The target is a putative anti-sigma regulatory factor, a serine/threonine protein kinase from Herpetosiphon.

Target sequence: MVDIVIPARIDLLVEIASTVRRFLQTLPIIEQHPQLIYNIELAVHEICTNIITHAYEFNNAGSIAINVRFYSLTNQLEINIYDWGKPFYADQRRLPDLEHGQEGGYGLFIVEQVLDSLCYRRTATGNHWQLIKQLGATYEHC

Starting minibinder: NKEKEIKKAEKDFEKERKKARKEYEKKRKKAKSYKEKLAVLIDNWFQVKYLELNLARKLRQIRKK

A model of the two together, with the target as the first chain:
């Protein structure tokens, strides 16, 4: 598993993405699913971007804490992202405009499409985002 | 030297971004069902985001020396 705490700065998001990528590359199962590295790396990047822009409103005094765990018995990846900024409200979420190709505002929708679960929880002191992805379970369709 | 490397990286990104936009428009027009249109959108979103992340990595490396 990996634990990271960094300042909530846009120029540091590449370090978060790289750390997640490096952890995934240590998992033997990931060799069967190299495309998942891209999806997960960018999903984490998108959540952290939303934290910086909405929870902290570019106030670099805040922090982002990230925990990455892999459960080998179930081949399940769990990523927990914590911030202590403003709450995220459901009405800030947008569906994509498939006709006009408008950019931005629907990244959380995309992230939800490629994960098995994306959960948001407001705690007493901050926000918690939980990302779940099943790796290598090719027979789950039974 | 640094500025020249930055300009090249940005130029290469813009070239790849334009190519991705053309590919997206072509695939979007061929998609018939909502499911197909959504798949094309998701693929394009990840392609563009990956290009952006790679540019950010390159710029950080250049500025760091």
């Amino acid at each position: 598993m990996v634990d990271i705490v960094i300042p909530a700065r846009i120029d540091l998001l590449v370090e978060i993405a790289s750390t997640v990528r490096r952890f995934l590359q240590t998992l033997p199962i990931i060799e069967q699913h190299p495309q998942l590295i891209y999806n997960i790396e960018l999903a984490v990047h998108e959540i952290c971007t939303n934290i910086i822009t909405h929870a902290y409103e570019f106030n670099n005094a805040g922090s982002i804490a990230i925990n990455v765990r892999f459960y080998s018995l179930t081949n399940q990846l769990e990523i927990n992202i914590y911030d202590w900024g403003k709450p995220f409200y459901a009405d800030q979420r947008r569906l994509p405009d498939l006709e006009h190709g408008q950019e931005g505002g629907y990244g959380l929708f995309i992230v939800e499409q490629v994960l098995d679960s994306l959960c948001y929880r407001r705690t007493a002191t901050g926000n918690h985002w939980q990302l779940i992805k099943q790796l290598g379970a090719t027979y789950e369709h039974c | 030297n640094k500025e020249k490397e930055i300009k090249k990286a940005e130029k290469d990104f813009e070239k790849e971004r334009k190519k991705a936009r053309k590919e997206y428009e072509k695939k979007r027009k061929k998609a018939k069902s909502y499911k197909e249109k959504l798949a094309v959108l998701i693929d394009n979103w990840f392609q563009v985001k990956y290009l952006e992340l790679n540019l950010a990595r390159k710029l950080r490396q250049i500025r760091k020396k």

All structures and binding outcomes here are computed predictions, with no affinity measurements behind them.

## Step 1

Problem: What does K37R + L38I + R57K, in the binder's second helix, do?

Solution: It is predicted to impair binding. Originally, binder K37 grazes target L98, L38 rests against target F109, and R57 touches target V14 and forms a salt bridge with E41. The variant cannot be placed reliably, and no edit can be singled out. The start remains the running best.

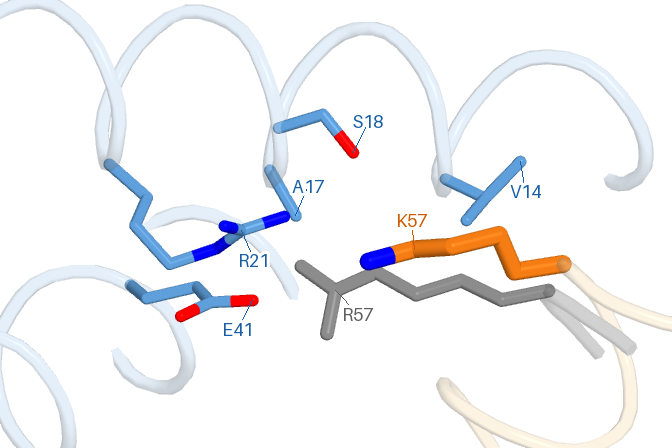
R57K near target V14 and E41, with the old side chain gray, the new one orange and target residues blue. These views use one predicted model apiece and draw its polar contacts as dashes; the description keeps to bonds found in a majority of the models.

## Step 2

Problem: How does R57K fare alone?

Solution: The edit is predicted to destabilize the complex and is dropped. Lysine keeps the charge, so arginine's longer reach and broader hydrogen-bonding group may matter for pairing with target E41. An uncertain pose leaves this unconfirmed.

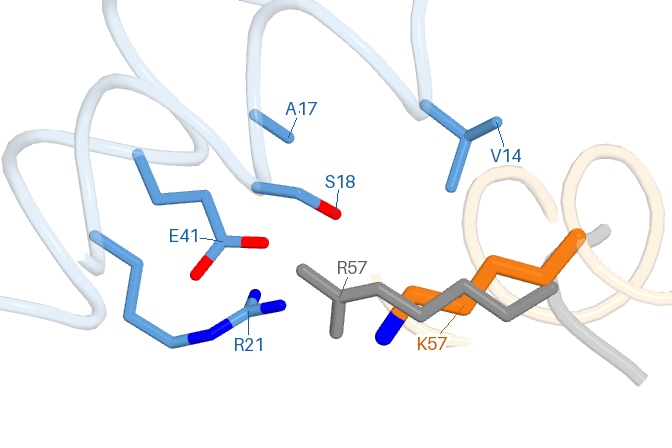
R57K beside target V14, A17 and E41.

## Step 3

Problem: What follows from R17V + R28T + I42R?

Solution: Together they are predicted to impair binding, so none is kept. Binder R17 loses the charge that pairs with target E103, while R28 only brushes target L98 and E99. Replacing I42 brings charge to a contact with target I110 and Q113. Either charge change could be costly, but the new arrangement is unresolved.

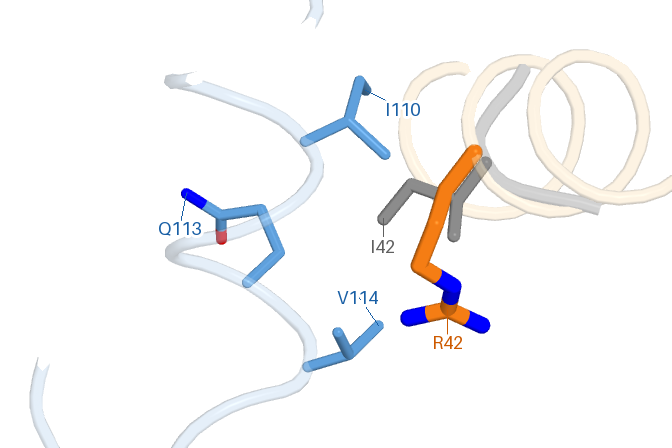
I42R near target I110, Q113 and V114.

## Step 4

Problem: Does E52G, in the second helix, matter?

Solution: Predicted binding is essentially unchanged. Neither residue holds a lasting contact with the target, which probably explains the tolerance. The running best keeps E52.

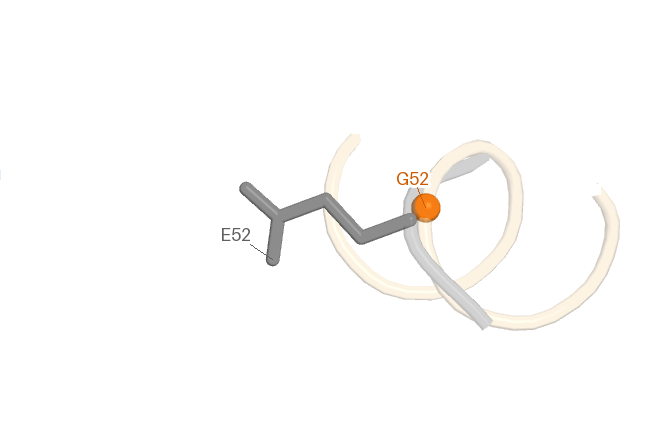
E52G, with no target residue close enough to draw.

## Step 5

Problem: What is the effect of L38W?

Solution: It is predicted to destabilize the complex, and L38 stays. Leucine lies against target F109, whereas the tryptophan variant finds no dependable pose. The large, rigid ring may not fit there.

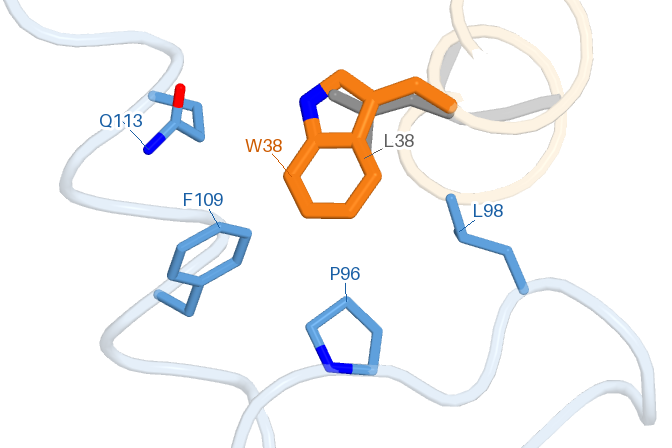
L38W among target P96, L98, F109 and Q113.

## Step 6

Problem: How does R17L + L41F + L53E compare?

Solution: This set is predicted to impair binding severely and is discarded. Binder L41 nestles among target P96, L98, Y106 and I110, and L53 meets target V14, A17, E41 and L42. Crowding the first site, putting an acid in the second and losing R17's salt bridge are all plausible causes, with no trustworthy pose to distinguish them.

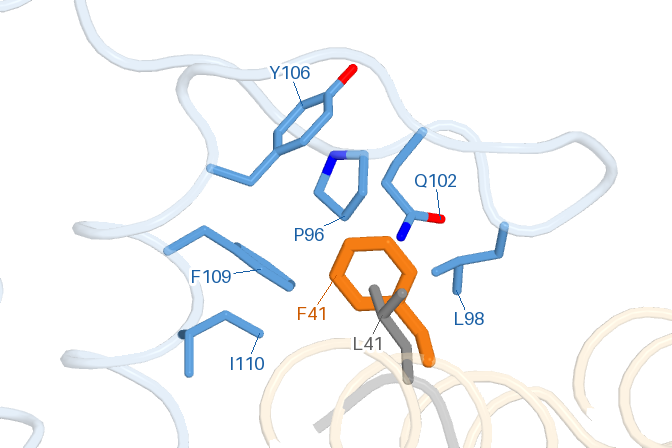
L41F among target P96, L98, Y106 and I110.

## Step 7

Problem: What does Y24L, in the first helix, change?

Solution: The swap is predicted to impair binding, so Y24 stays. Tyrosine only skims target G101, and the variant's placement is uncertain. So faint a contact does not explain the result.

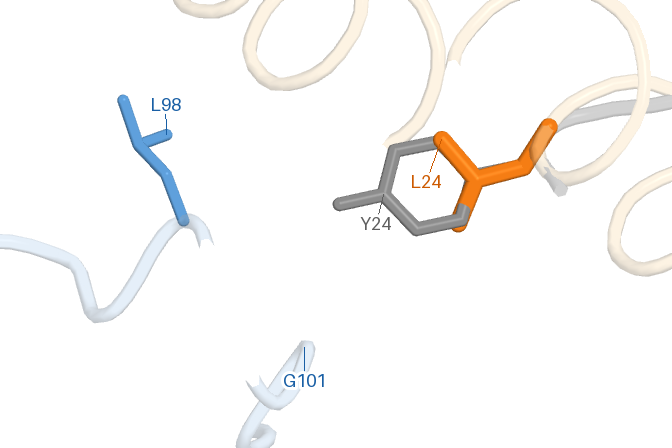
Y24L laid onto the earlier design's pose, near target L98 and G101.

## Step 8

Problem: What about R17K + Y24A + K49I?

Solution: The combination is predicted to destabilize the complex and is set aside. Binder K49 touches target L42 and pairs with E46, a salt bridge isoleucine cannot make. R17's link to target E103 may also suffer, and Y24's ring is again removed. Without a credible pose, the cause remains open.

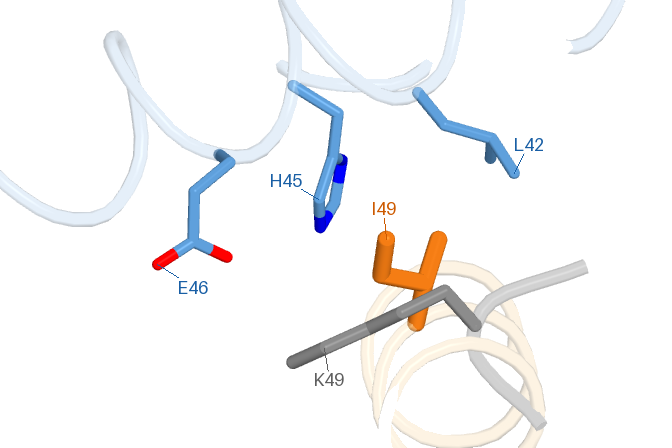
K49I beside target L42, H45 and E46.

## Step 9

Problem: What does E25L + K49T + A56S do?

Solution: It is predicted to improve binding and becomes the running best. Binder T49 gives up the bridge to target E46 but fits against L42 and H45. S56 hydrogen-bonds to the backbone of target I10 and V14, which alanine's side chain cannot do. Position 25 stays clear of the target. The new hydrogen bonds may help, but no edit is tested alone.

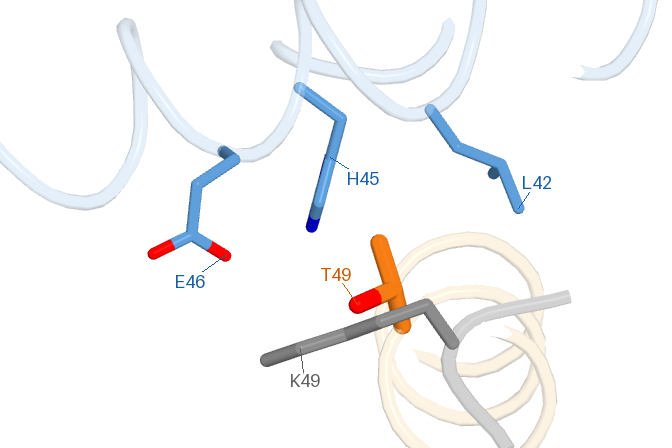
K49T beside target L42, H45 and E46.

## Step 10

Problem: How does Y34S + R57K + R60L fare?

Solution: These edits are predicted to impair binding and are dropped. Binder S34 loses tyrosine's contact with target L98. L60 still touches target D11, V14 and E15 but cannot keep the salt bridge to E15. Position 57 meets target V14 either way. Lost packing or lost charge pairing could be responsible.

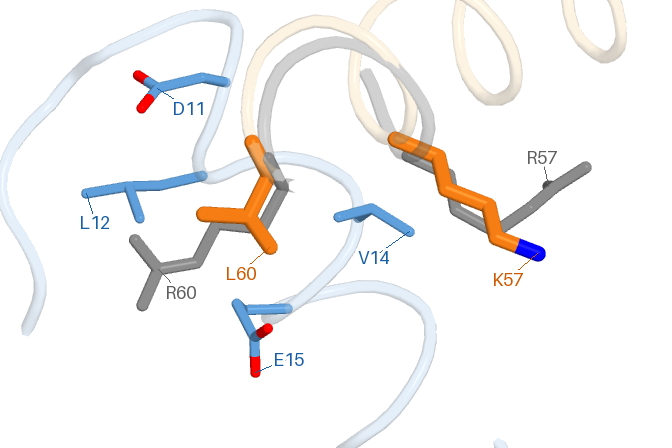
R60L and R57K near target D11, V14 and E15.

## Step 11

Problem: What results from K37N + L41W + F46T?

Solution: They are predicted to destabilize the complex greatly, so the running best stands. Binder N37 trades a salt bridge with target E99 for a backbone hydrogen bond to L98. W41 spreads along the target loop around L98 but loses I110. T46 keeps target Y38 and L42 while losing N39 and V114. Extra loop contact apparently cannot replace the lost hydrophobic fit.

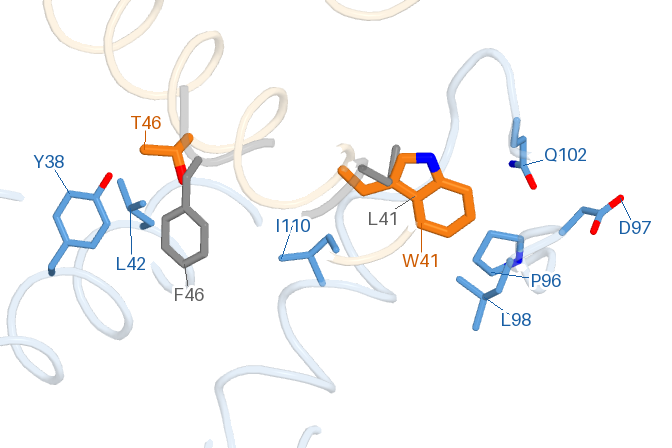
L41W and F46T near target Y38, L42, L98 and I110.

## Step 12

Problem: What is the effect of L38M + L53E + R63Y?

Solution: The set is predicted to impair binding sharply and is not kept. Binder M38 still meets target F109. Where L53 sits against target V14, A17 and H45, glutamate makes only glancing contact, and Y63 forfeits a salt bridge with target D11. L53E features in both this large setback and step 6, suggesting that charge suits this largely nonpolar patch poorly.

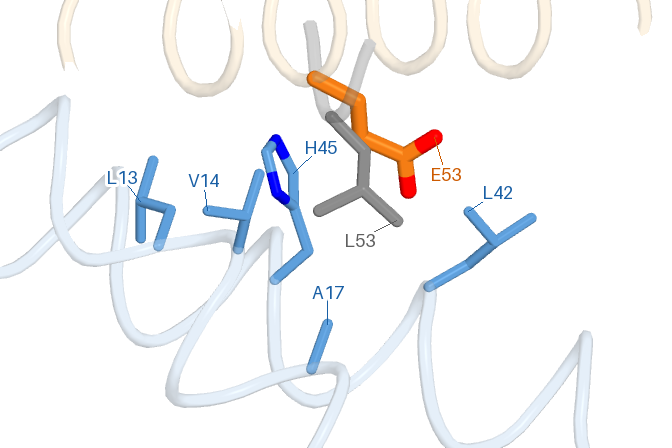
L53E among target V14, A17, L42 and H45.

## Step 13

Problem: How does K37N + L41I + L59K compare?

Solution: It is predicted to destabilize the complex markedly and is discarded. The edits remove binder K37's charge beside target E99, reshape L41 near target Y106 and I110, and alter L59 beside target D11. No reliable pose emerges. Leucine's particular shape may matter at 41, though that position never changes alone.

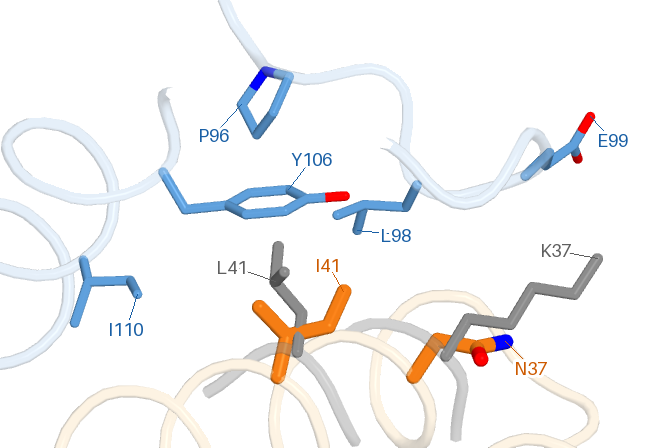
L41I and K37N near target L98, E99, Y106 and I110.

## Step 14

Problem: What does W45A, midway along the second helix, do?

Solution: This edit is predicted to improve binding greatly, giving a new running best. Tryptophan touches target L42, A43, E46 and I110 and hydrogen-bonds to E46, while alanine retains only I110. Yet binder L41 now reaches target F109, I42 reaches Q113, and L53 reaches L13. The bulky ring may have kept the helix from settling against the target.

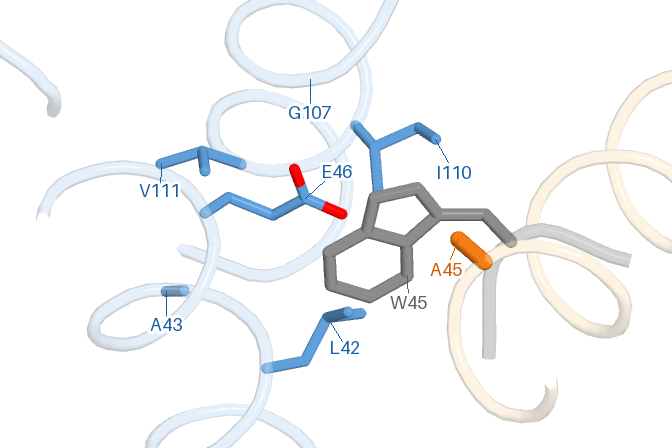
W45A near target L42, A43, E46 and I110.

## Step 15

Problem: Does R60F, near the binder's C-terminus, make a difference?

Solution: Predicted binding stays about level, and the running best keeps R60. Phenylalanine gives up the salt bridge to target E15 and leans against L12 and E15 instead. That packing may offset the lost charge pair.

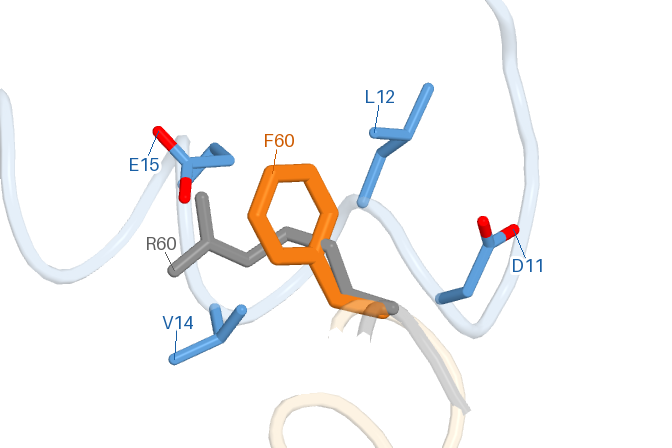
R60F beside target D11, L12 and E15.

## Step 16

Problem: What follows from K37F + Y50F + E52L?

Solution: The trio is predicted to impair binding heavily and is dropped. Binder F37 reaches target Y106 but loses the bridge to E99. L52 exchanges a hydrogen bond to target H45 for contact with I10, L13, H45 and T49. Position 50 makes no lasting contact either way. Binder L41 also loses target P96, so the added packing may disturb the fit elsewhere.

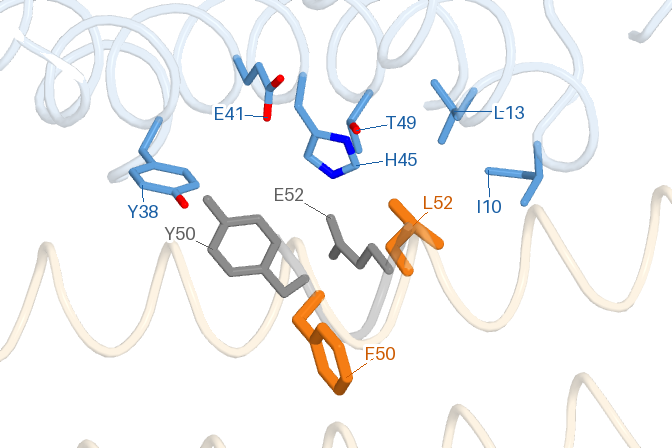
E52L and Y50F, with target I10, L13, Y38 and H45.

## Step 17

Problem: How does R21F + R28N + R60N fare?

Solution: These edits are predicted to stabilize the complex and are kept. Binder F21 lies against target Q102 and E103, giving up a salt bridge with the latter. N28 hydrogen-bonds to the backbone of target L98 instead of G101, which binder Y24 and L25 now touch. N60 replaces its salt bridge to target E15 with a hydrogen bond and also bonds to D11's backbone. A closer fit at both sites may explain the shared gain.

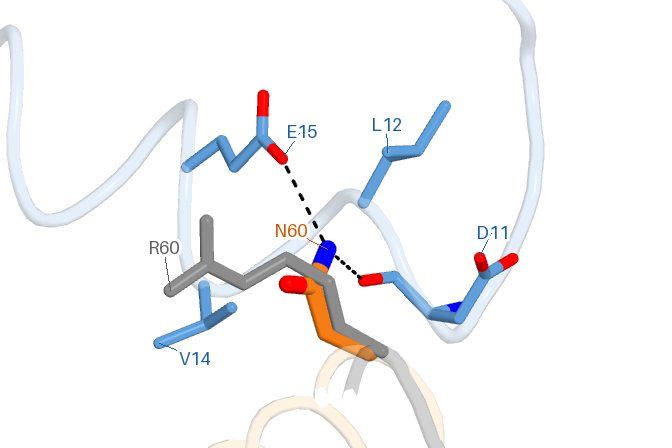
R60N beside target D11, V14 and E15.

## The resulting design

The overall best carries R21F + E25L + R28N + W45A + K49T + A56S + R60N. It is predicted to bind far better than the start, with a confidently modelled interface.

Final sequence: NKEKEIKKAEKDFEKERKKAFKEYLKKNKKAKSYKEKLAVLIDNAFQVTYLELNLSRKLNQIRKK

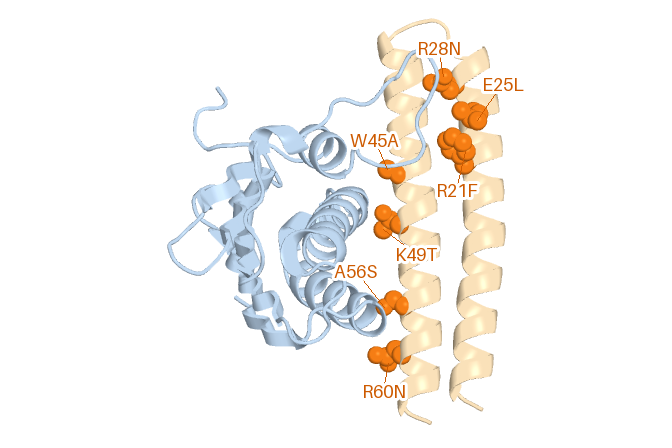
The final complex, with the target pale blue, the binder pale orange and side chains that differ from the start as orange spheres.

## What this target wants

The predictions favor a second helix with well-fitting hydrophobic side chains. Binder L38, L41 and I42 cover the target surface around L98, F109, I110 and Q113. F46 meets target Y38 and L42, and L53 meets target L13 and A17. Between these patches, a small residue at 45 gives the clearest predicted gain, and compact T49 fits beside target H45.

Around this core, the models favor short polar residues that reach the target backbone: binder N28, S56 and N60, each introduced alongside other edits. Position 60 also tolerates phenylalanine. Binder F21, Y24 and L25 line the target's G101 to E103 loop, while R17 and R63 pair with target E103 and D11.

Single edits argue against tryptophan at binder positions 38 and 45 and, in the starting design, against leucine at 24 or lysine at 57. Combined edits suggest, less firmly, avoiding charge at 42 and 53 and any replacement of L41 or K37.